User: How does the starting design sit on its target, a blue (type 1) copper domain-containing protein from Myxococcota?

Target: MRLPLALSVLLATTACGGDDGGGTAVDAPSSTVARVQCGGATIAGTVTAPGFAFTPMATTISVGQVVQFMMPATHNAISDEGLFTADFNATVCYRFDAARTYPFHCGPHGFTGTIVVQ

Starting nanobody: QVQLQESGGGLVQAGGSLKLSCTASGLISSIVDLGWFRQIARKKREFVASILVSSGRTNYLDSVKGRFIISRDDAKNTLYLQMNSLKPEDTAVYYCAAGLKLPVGGTLEDAEYWGQGTQVTVSS

Predicted structure:
């Protein structure tokens, strides 16, 4: 009876590197978007909606910066990914901690905007 | 109070063009935004395009960008939607909408006005 030689495989460490780069960071257990108080925050961008569009339609900020949403009675802002919400008549602030684009829309009207974090 | 009246709907072949009009009357000095929405059968009304009165800045649904052009003629208080390269999926009732600046103490019912709609049908 001839026994087969077992080859020693020391490369099992490749099984734990399957995470995507920046694209899956927003799905991680840690929050990538955090609600903060607007008072005392340094506001890097302000989003309003004077009509059927967000102003600006795209807001570009750096990682860790804060966006203020100032919504009128007629419009809200809802993250397409469920990461943030600014209700009708609300002023709310969010800090964005991951570099990516965050799409959002007005619930009743459907027009869109983005927070571009870089 | 604002009244909006759409016109220019009809039947058109795929690849064709159509121009919608919407004439505004009443308290039109309070209008801050004008837009087009559409309702495809058995679906919720969806945003198509808008134009901000103060700046002329436009906004479009992604699927109509490059095919539809919103514009207005202030002298006629008329909003237009030029629809080019029409597809069967553009078949809908198209509505004109006006967003108003709310007065102090105003309600949401005072903030938006809608036309009656005009049917656009695109045959394949």
């Amino acid at each position: 009876m001839r026994l087969p030689l077992a080859l020693s495989v020391l490369l099992a460490t490749t099984a734990c590197g399957g995470d995507d780069g920046g694209g899956t960071a927003v799905d991680a257990p840690s929050s990538t978007v955090a609600r903060v108080q607007c008072g005392g925050a340094t506001i890097a961008g302000t989003v309003t909606a004077p009509g059927f569009a967000f102003t600006p339609m795209a807001t570009t900020i750096s990682v860790g910066q804060v966006v203020q949403f100032m919504m009128p009675a007629t419009h809200n802002a809802i993250s397409d990914e469920g990461l943030f919400t600014a209700d009708f008549n609300a002023t709310v602030c969010y800090r964005f901690d991951a570099a990516r684009t965050y799409p959002f829309h007005c619930g009743p009207h459907g027009f869109t905007g983005t927070i571009v974090v870089q | 109070q604002v009244q909006l009246q759409e016109s220019g709907g009809g039947l058109v072949q795929a690849g064709g063009s159509l121009k919608l009009s919407c004439t505004a009357s009443g308290l039109i000095s309070s209008i801050v935004d004008l837009g087009w929405f559409r309702q495809i059968a058995r679906k919720k009304r969806e945003f198509v395009a808008s134009i901000l009165v103060s700046s002329g800045r436009t906004n479009y649904l992604d699927s109509v960008k490059g095919r539809f052009i919103i514009s207005r003629d202030d002298a006629k208080n008329t909003l237009y939607l030029q629809m080019n390269s029409l597809k069967p999926e553009d078949t809908a009732v198209y509505y004109c909408a006006a967003g108003l600046k709310l007065p102090v103490g105003g309600t949401l019912e005072d903030a938006e006005y809608w036309g009656q709609g005009t049917q656009v049908t695109v045959s394949s």

Advisor: Numbered sequentially along each chain, the binder's Asp33, Phe37, Ser50, Asn59 and Ala97 gather around Phe52, in a target loop. Binder Phe47 rests on target strand residues Gly110 and Phe111, while CDR3 reaches target Thr74 and His109. All structures and shifts in binding here are computed, with no measurement to confirm them.

User: The first step puts methionine in place of Ala98, which grazes target Phe52, and valine in place of Leu108, which rests on target Thr74, both in CDR3. This would impair recognition. True?

Advisor: True, predicted recognition falls sharply, and no reliable pose emerges. Methionine may crowd the site, or the shorter valine may lose its reach.

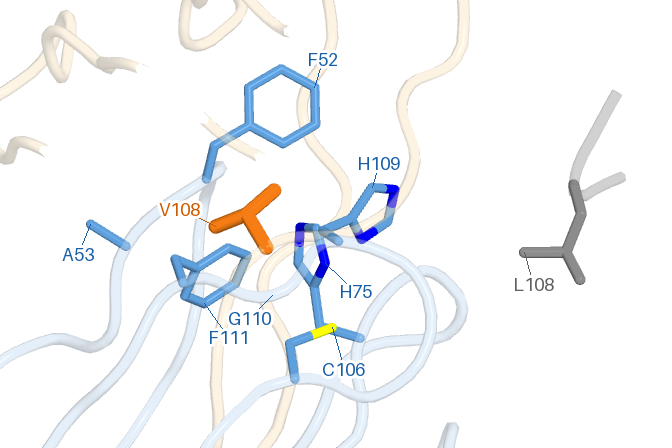
Valine in place of Leu108, overlaid on the earlier pose near target Phe52, His75 and His109, with old side chains gray, new ones orange and target residues blue. Only one of the repeated predictions is pictured each time, with dashes for its possible hydrogen bonds; the text follows the consensus of the predictions, so the two can differ.

User: Is complex formation favoured by serine in place of Asp33, methionine in place of Leu34 and arginine in place of Asn59? Asp33 (CDR1) and Asn59 (CDR2) hydrogen-bond to target Phe52's backbone; Leu34 only brushes that residue.

Advisor: Strongly disfavoured in the prediction, with placement uncertain. A long arginine may fit poorly where Asn59 meets target Ala53 and Met57.

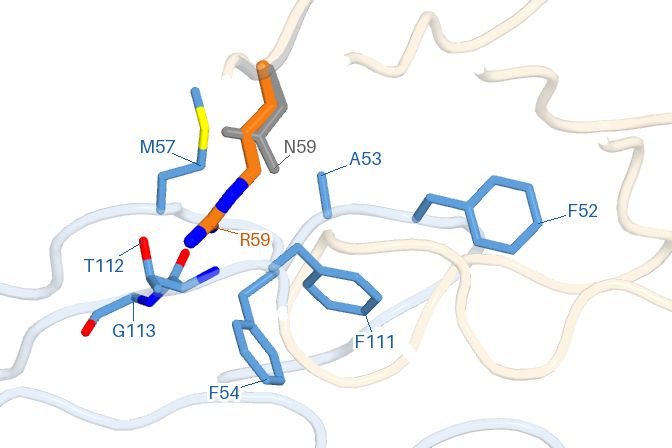
Arginine in place of Asn59, overlaid near target Ala53 and Met57.

User: Ala97 lies against target Phe52, and Ala111 skims target Thr74. With leucine in place of Ala97 and histidine in place of Ala111, would binding remain the same?

Advisor: Yes, predicted binding is about level, so the incumbent stays. Leucine keeps the contact and histidine finds no lasting partner, suggesting that position 97 has some spare room.

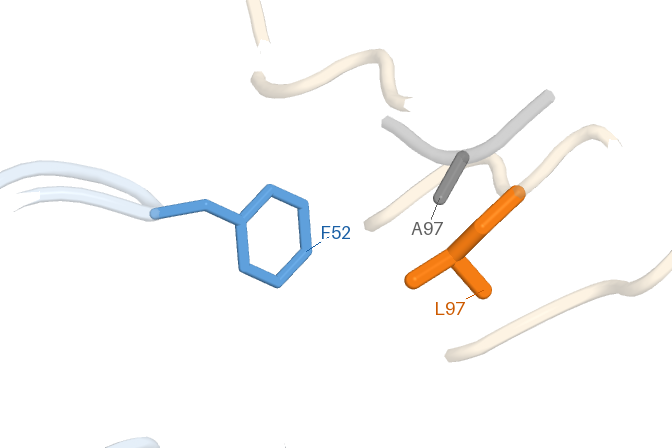
Leucine in place of Ala97, beside target Phe52.

User: Rate isoleucine in place of Asp33, arginine in place of Leu52 and glycine in place of Leu102: helps, hurts or neutral? Asp33 touches target Gly51 and Phe52, Leu52 covers target Pro50, and Leu102 grazes target Ala73.

Advisor: Hurts predicted binding badly, leaving no dependable pose. Isoleucine cannot form a side-chain hydrogen bond, and arginine brings charge to a nonpolar contact; either could matter.

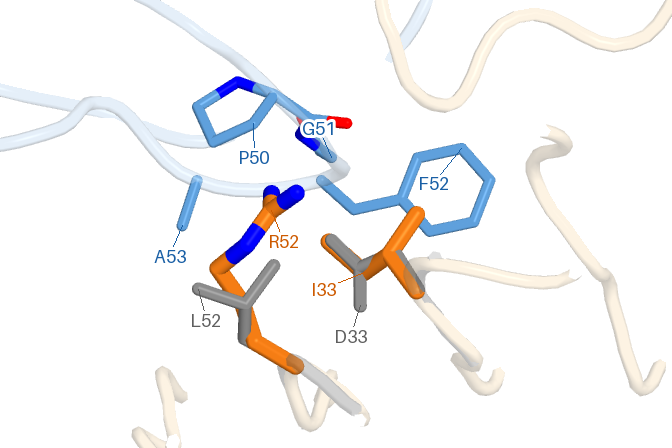
Isoleucine in place of Asp33 and arginine in place of Leu52, overlaid near target Pro50 to Ala53.

User: Methionine in place of Ala98, at the edge of target Phe52, and tyrosine in place of Glu112, which hydrogen-bonds to target His109, would impair recognition. True?

Advisor: True, severely, according to the prediction, and the pose is unresolved. Methionine is again a suspect, but so is losing the carboxylate facing the histidine.

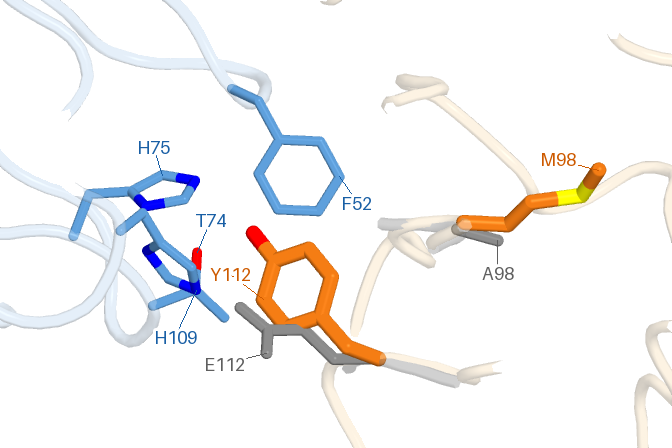
Tyrosine in place of Glu112 and methionine in place of Ala98, overlaid near target Phe52 and His109.

User: Is the complex favoured by threonine in place of Asp33, the backbone partner of target Phe52, and serine in place of Gly99, which only brushes that residue?

Advisor: Heavily disfavoured, as modelled, without a trustworthy pose. Threonine's branching might be awkward against the target loop, though serine's role is unknown.

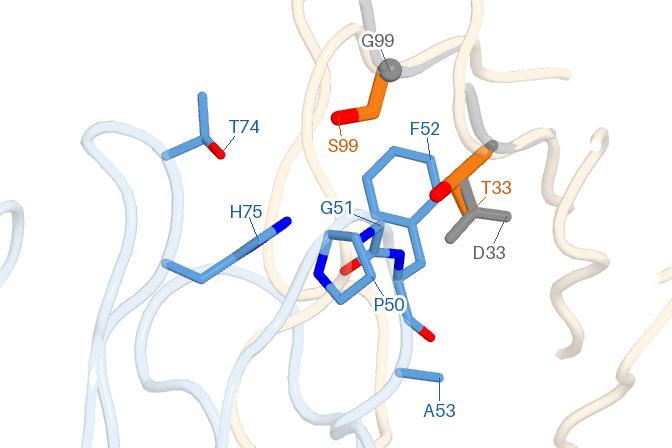
Threonine in place of Asp33 and serine in place of Gly99, overlaid near target Gly51, Phe52 and Thr74.

User: Ser50 in CDR2 hydrogen-bonds to target Phe52's backbone, and Leu102 skims target Ala73. With glycine in place of Ser50 and asparagine in place of Leu102, would binding hold steady?

Advisor: No, it is predicted to drop steeply, with no settled placement. Losing the serine hydroxyl is a plausible cause.

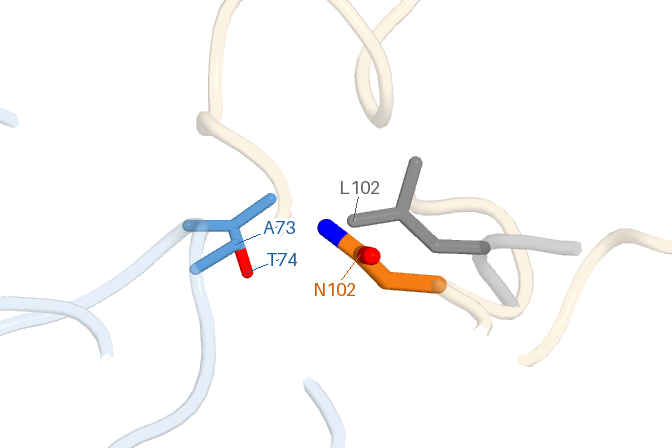
Asparagine in place of Leu102, overlaid near target Ala73 and Thr74.

User: Rate phenylalanine in place of Leu52, which covers target Pro50, and glutamate in place of Gly99, which grazes target Phe52.

Advisor: Helps predicted binding, and this becomes the incumbent. The binder's new Phe52 spreads across target Pro50, Gly51 and Ala53. Glu99 lies against target Phe52 and hydrogen-bonds to target Thr74 and His75. A broader nonpolar face and new polar anchors may both contribute.

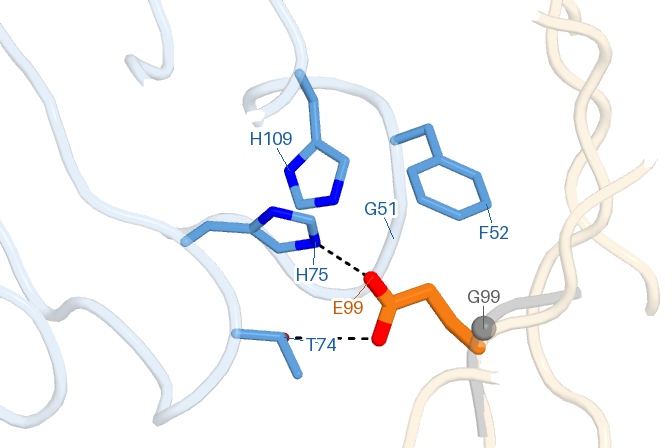
Glutamate in place of Gly99, with target Phe52, Thr74 and His75.

User: Serine in place of Asp33, threonine in place of Val53 and isoleucine in place of Ala111 would impair recognition. True? Asp33 meets target Gly51 and Phe52, Val53 has no stable contact, and Ala111 skims target Thr74.

Advisor: Not true; predicted recognition improves, and all three are carried forward. Ser33 keeps the bond to target Phe52's backbone, though Asn59 loses its own. Thr53 and Ile111 make no lasting contact, so the contacts leave the gain unexplained. Serine at 33 evidently can be accommodated, which points to its companions in the second step.

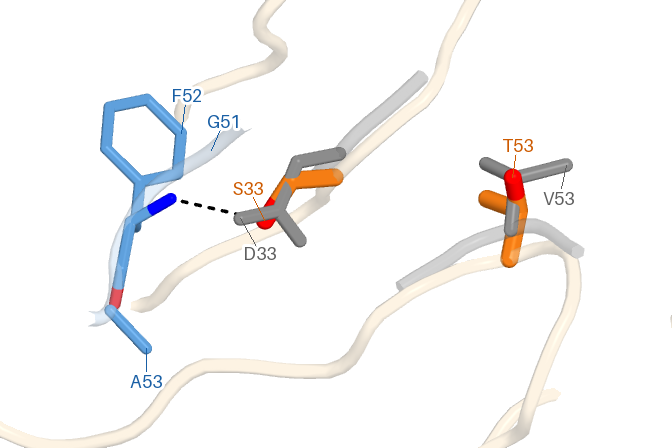
Serine in place of Asp33 and threonine in place of Val53, with target Gly51, Phe52 and Ala53.

User: Is the complex favoured by methionine in place of Glu99, bonded to target Thr74 and His75, and aspartate in place of Glu112, bonded to target His109?

Advisor: Strongly disfavoured in the model. Met99 touches target Gly51 and Phe52 but loses both hydrogen bonds, the likelier cost. The shorter Asp112 keeps its bond but no longer reaches target Thr74.

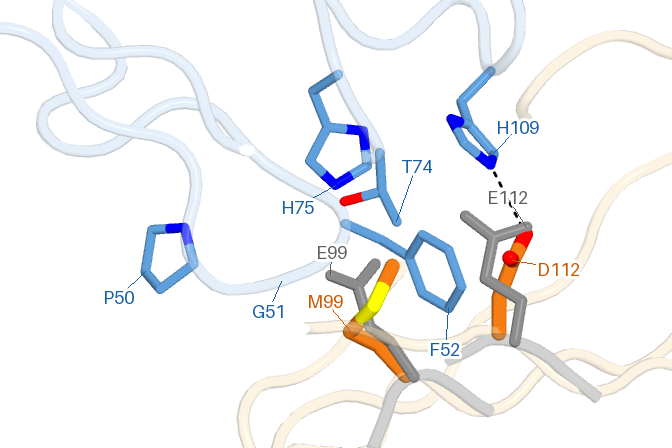
Methionine in place of Glu99 and aspartate in place of Glu112, with target Thr74, His75 and His109.

User: Would binding stay the same with serine in place of binder Phe52, glycine in place of Asn59 and arginine in place of Glu99? These contact target Pro50, Met57 and His75 respectively.

Advisor: No, expected binding plunges, and no credible pose remains. Stripping two packing side chains while reversing a charge offers several possible causes.

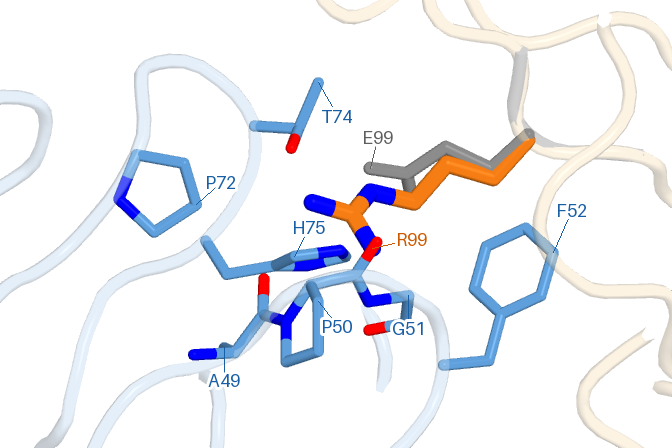
Arginine in place of Glu99, overlaid near target Phe52, Thr74 and His75.

User: Rate arginine in place of Ser33, which lies against target Gly51, and leucine in place of Ala98, which brushes target Phe52.

Advisor: Hurts greatly in the prediction, with the pose in doubt. Both add bulk where space is probably scarce.

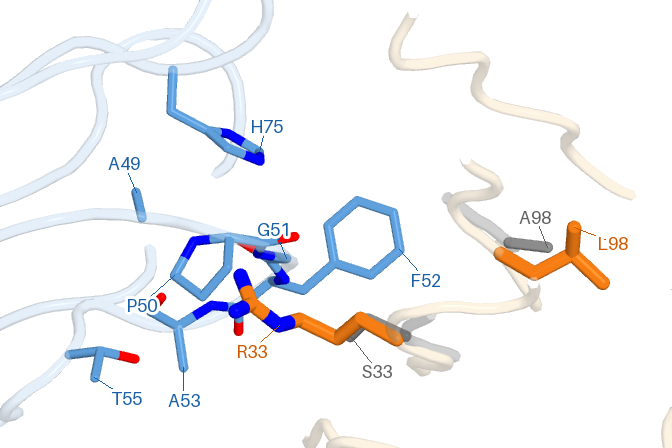
Arginine in place of Ser33 and leucine in place of Ala98, overlaid near target Gly51 and Phe52.

User: Arginine in place of Ser50 and asparagine in place of Arg57 would impair recognition. True? Ser50 bonds to target Phe52's backbone, and Arg57 to target Thr55 and Phe54's backbone.

Advisor: True, computed recognition is far poorer, and placement is unreliable. Arginine may be too large at 50, and asparagine too short at 57.

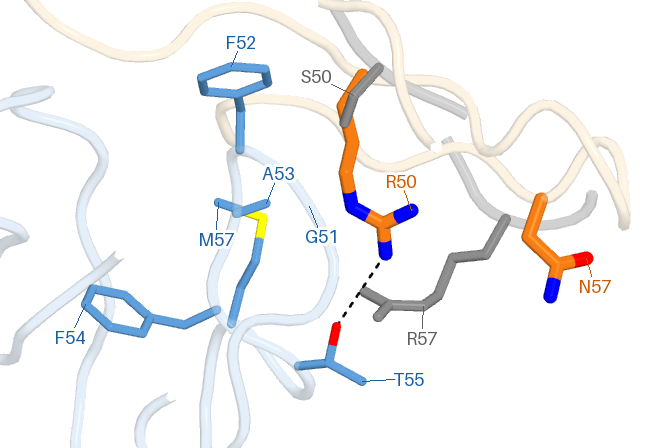
Arginine in place of Ser50 and asparagine in place of Arg57, with target Phe52, Phe54 and Thr55.

User: Is the complex favoured by arginine in place of Ser50 with glycine in place of Ala97? Both old residues touch target Phe52.

Advisor: Greatly disfavoured, the prediction says, with no firm pose. The recurring arginine is suspect, although glycine also removes a methyl group from beside the target's ring.

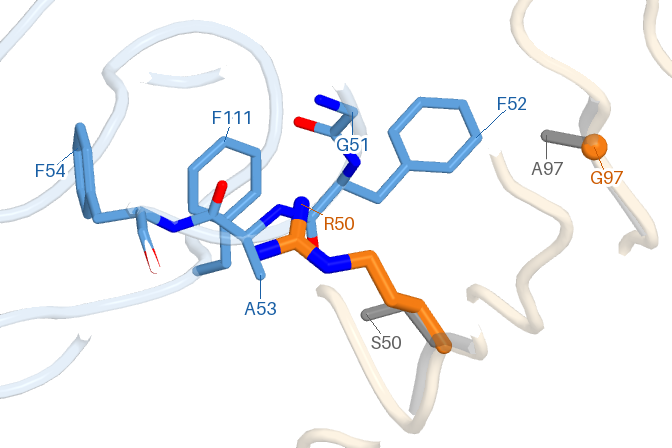
Arginine in place of Ser50 and glycine in place of Ala97, overlaid near target Phe52.

User: Neither Ser55 in CDR2 nor Ile111 in CDR3 holds a steady contact. With aspartate in place of Ser55 and threonine in place of Ile111, would binding remain the same?

Advisor: No, it is predicted to increase, making this the incumbent. Thr111 settles against target Thr74, while Asp55 has no steady partner. Binder Asp110 leaves target Thr74, and Phe47 loses a backbone bond to target His109. The small, polar threonine may suit this edge, but the credit cannot be divided.

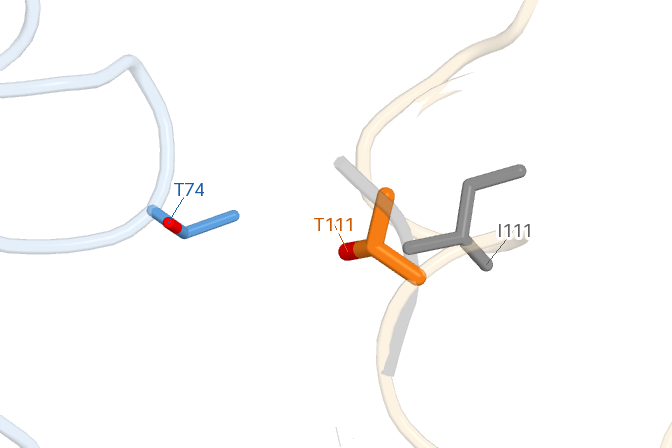
Threonine in place of Ile111, beside target Thr74.

User: Rate tyrosine in place of Ser33 and glycine in place of Ser50. Both serines hydrogen-bond to target Phe52's backbone.

Advisor: Hurts modelled binding severely, and no convincing pose appears. Presumably a bulky ring and a missing hydroxyl disturb the grip on that loop.

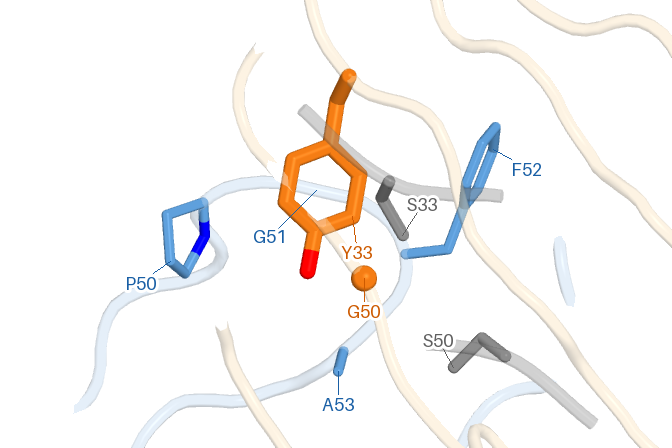
Tyrosine in place of Ser33 and glycine in place of Ser50, with target Gly51 and Phe52.

User: Serine in place of Asp55, which has no steady contact, and tyrosine in place of Glu99, bonded to target Thr74 and His75, would impair recognition. True?

Advisor: True, by a wide predicted margin. Tyr99 adds contact with target Pro50 and still bonds to Thr74, but no longer to His75. Extra packing seems a poor substitute for the carboxylate, though losing Asp55 may also count.

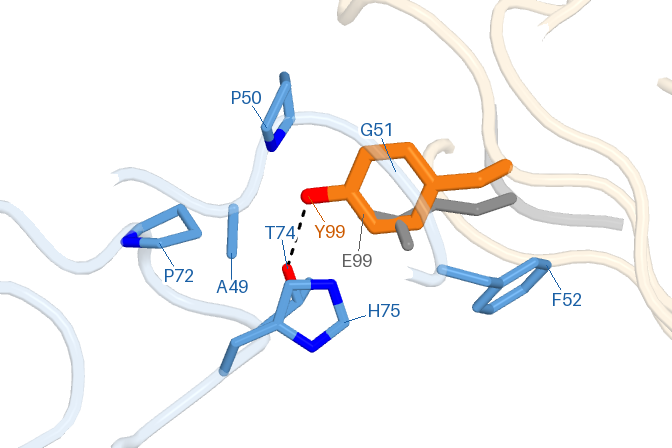
Tyrosine in place of Glu99, with target Pro50, Thr74 and His75.

User: Is the complex favoured by valine in place of Thr53, glycine in place of Glu99 and glutamate in place of Thr111? Thr53 has no stable partner, Glu99 bonds to target Thr74 and His75, and Thr111 touches target Thr74.

Advisor: Strongly disfavoured, as computed. Val53 stays unengaged, Gly99 only brushes target Phe52, and Glu111 just skims target Thr74. A glutamate at 111 apparently cannot replace the bonds lost at 99.

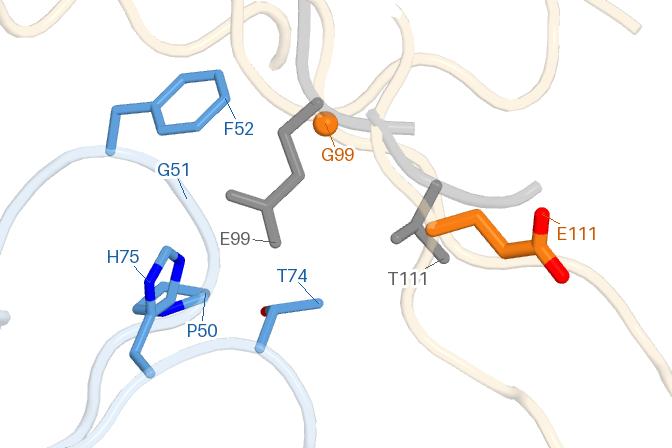
Glycine in place of Glu99 and glutamate in place of Thr111, with target Phe52, Thr74 and His75.

User: Which design is best overall, and what does this target want?

Advisor: The incumbent, which differs from the start by Ser33, Phe52, Thr53, Asp55, Glu99 and Thr111. It has a confidently modelled interface and far better predicted binding.

Final design: QVQLQESGGGLVQAGGSLKLSCTASGLISSIVSLGWFRQIARKKREFVASIFTSDGRTNYLDSVKGRFIISRDDAKNTLYLQMNSLKPEDTAVYYCAAELKLPVGGTLEDTEYWGQGTQVTVSS

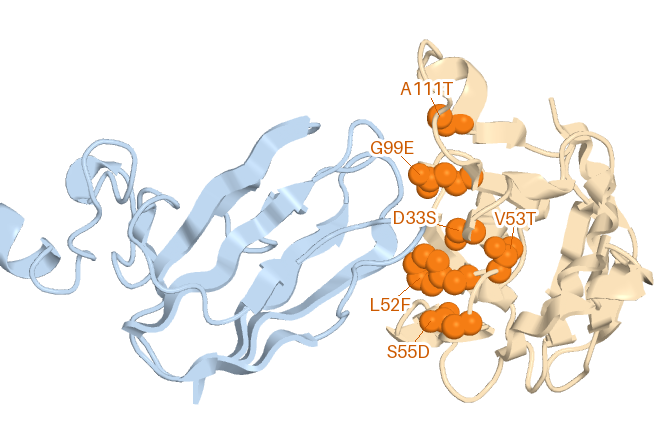
The whole final complex, target pale blue and binder pale orange, with side chains that differ from the start as orange spheres.

The predictions favor enclosing target Phe52, with binder Phe37 and Ala97 against it and small polar residues at 33 and 50 bonding to its backbone. They favor an aromatic ring at binder position 52 over target Pro50, glutamate at 99 for target Thr74 and His75, and glutamate at 112 for target His109. Binder Phe47, Arg57, Asn59, Leu108 and Thr111 complete the rim.

They argue against bulk at 33 or 98 and against replacing Ser50 or Glu99. Because every step combines changes, these preferences remain inferences.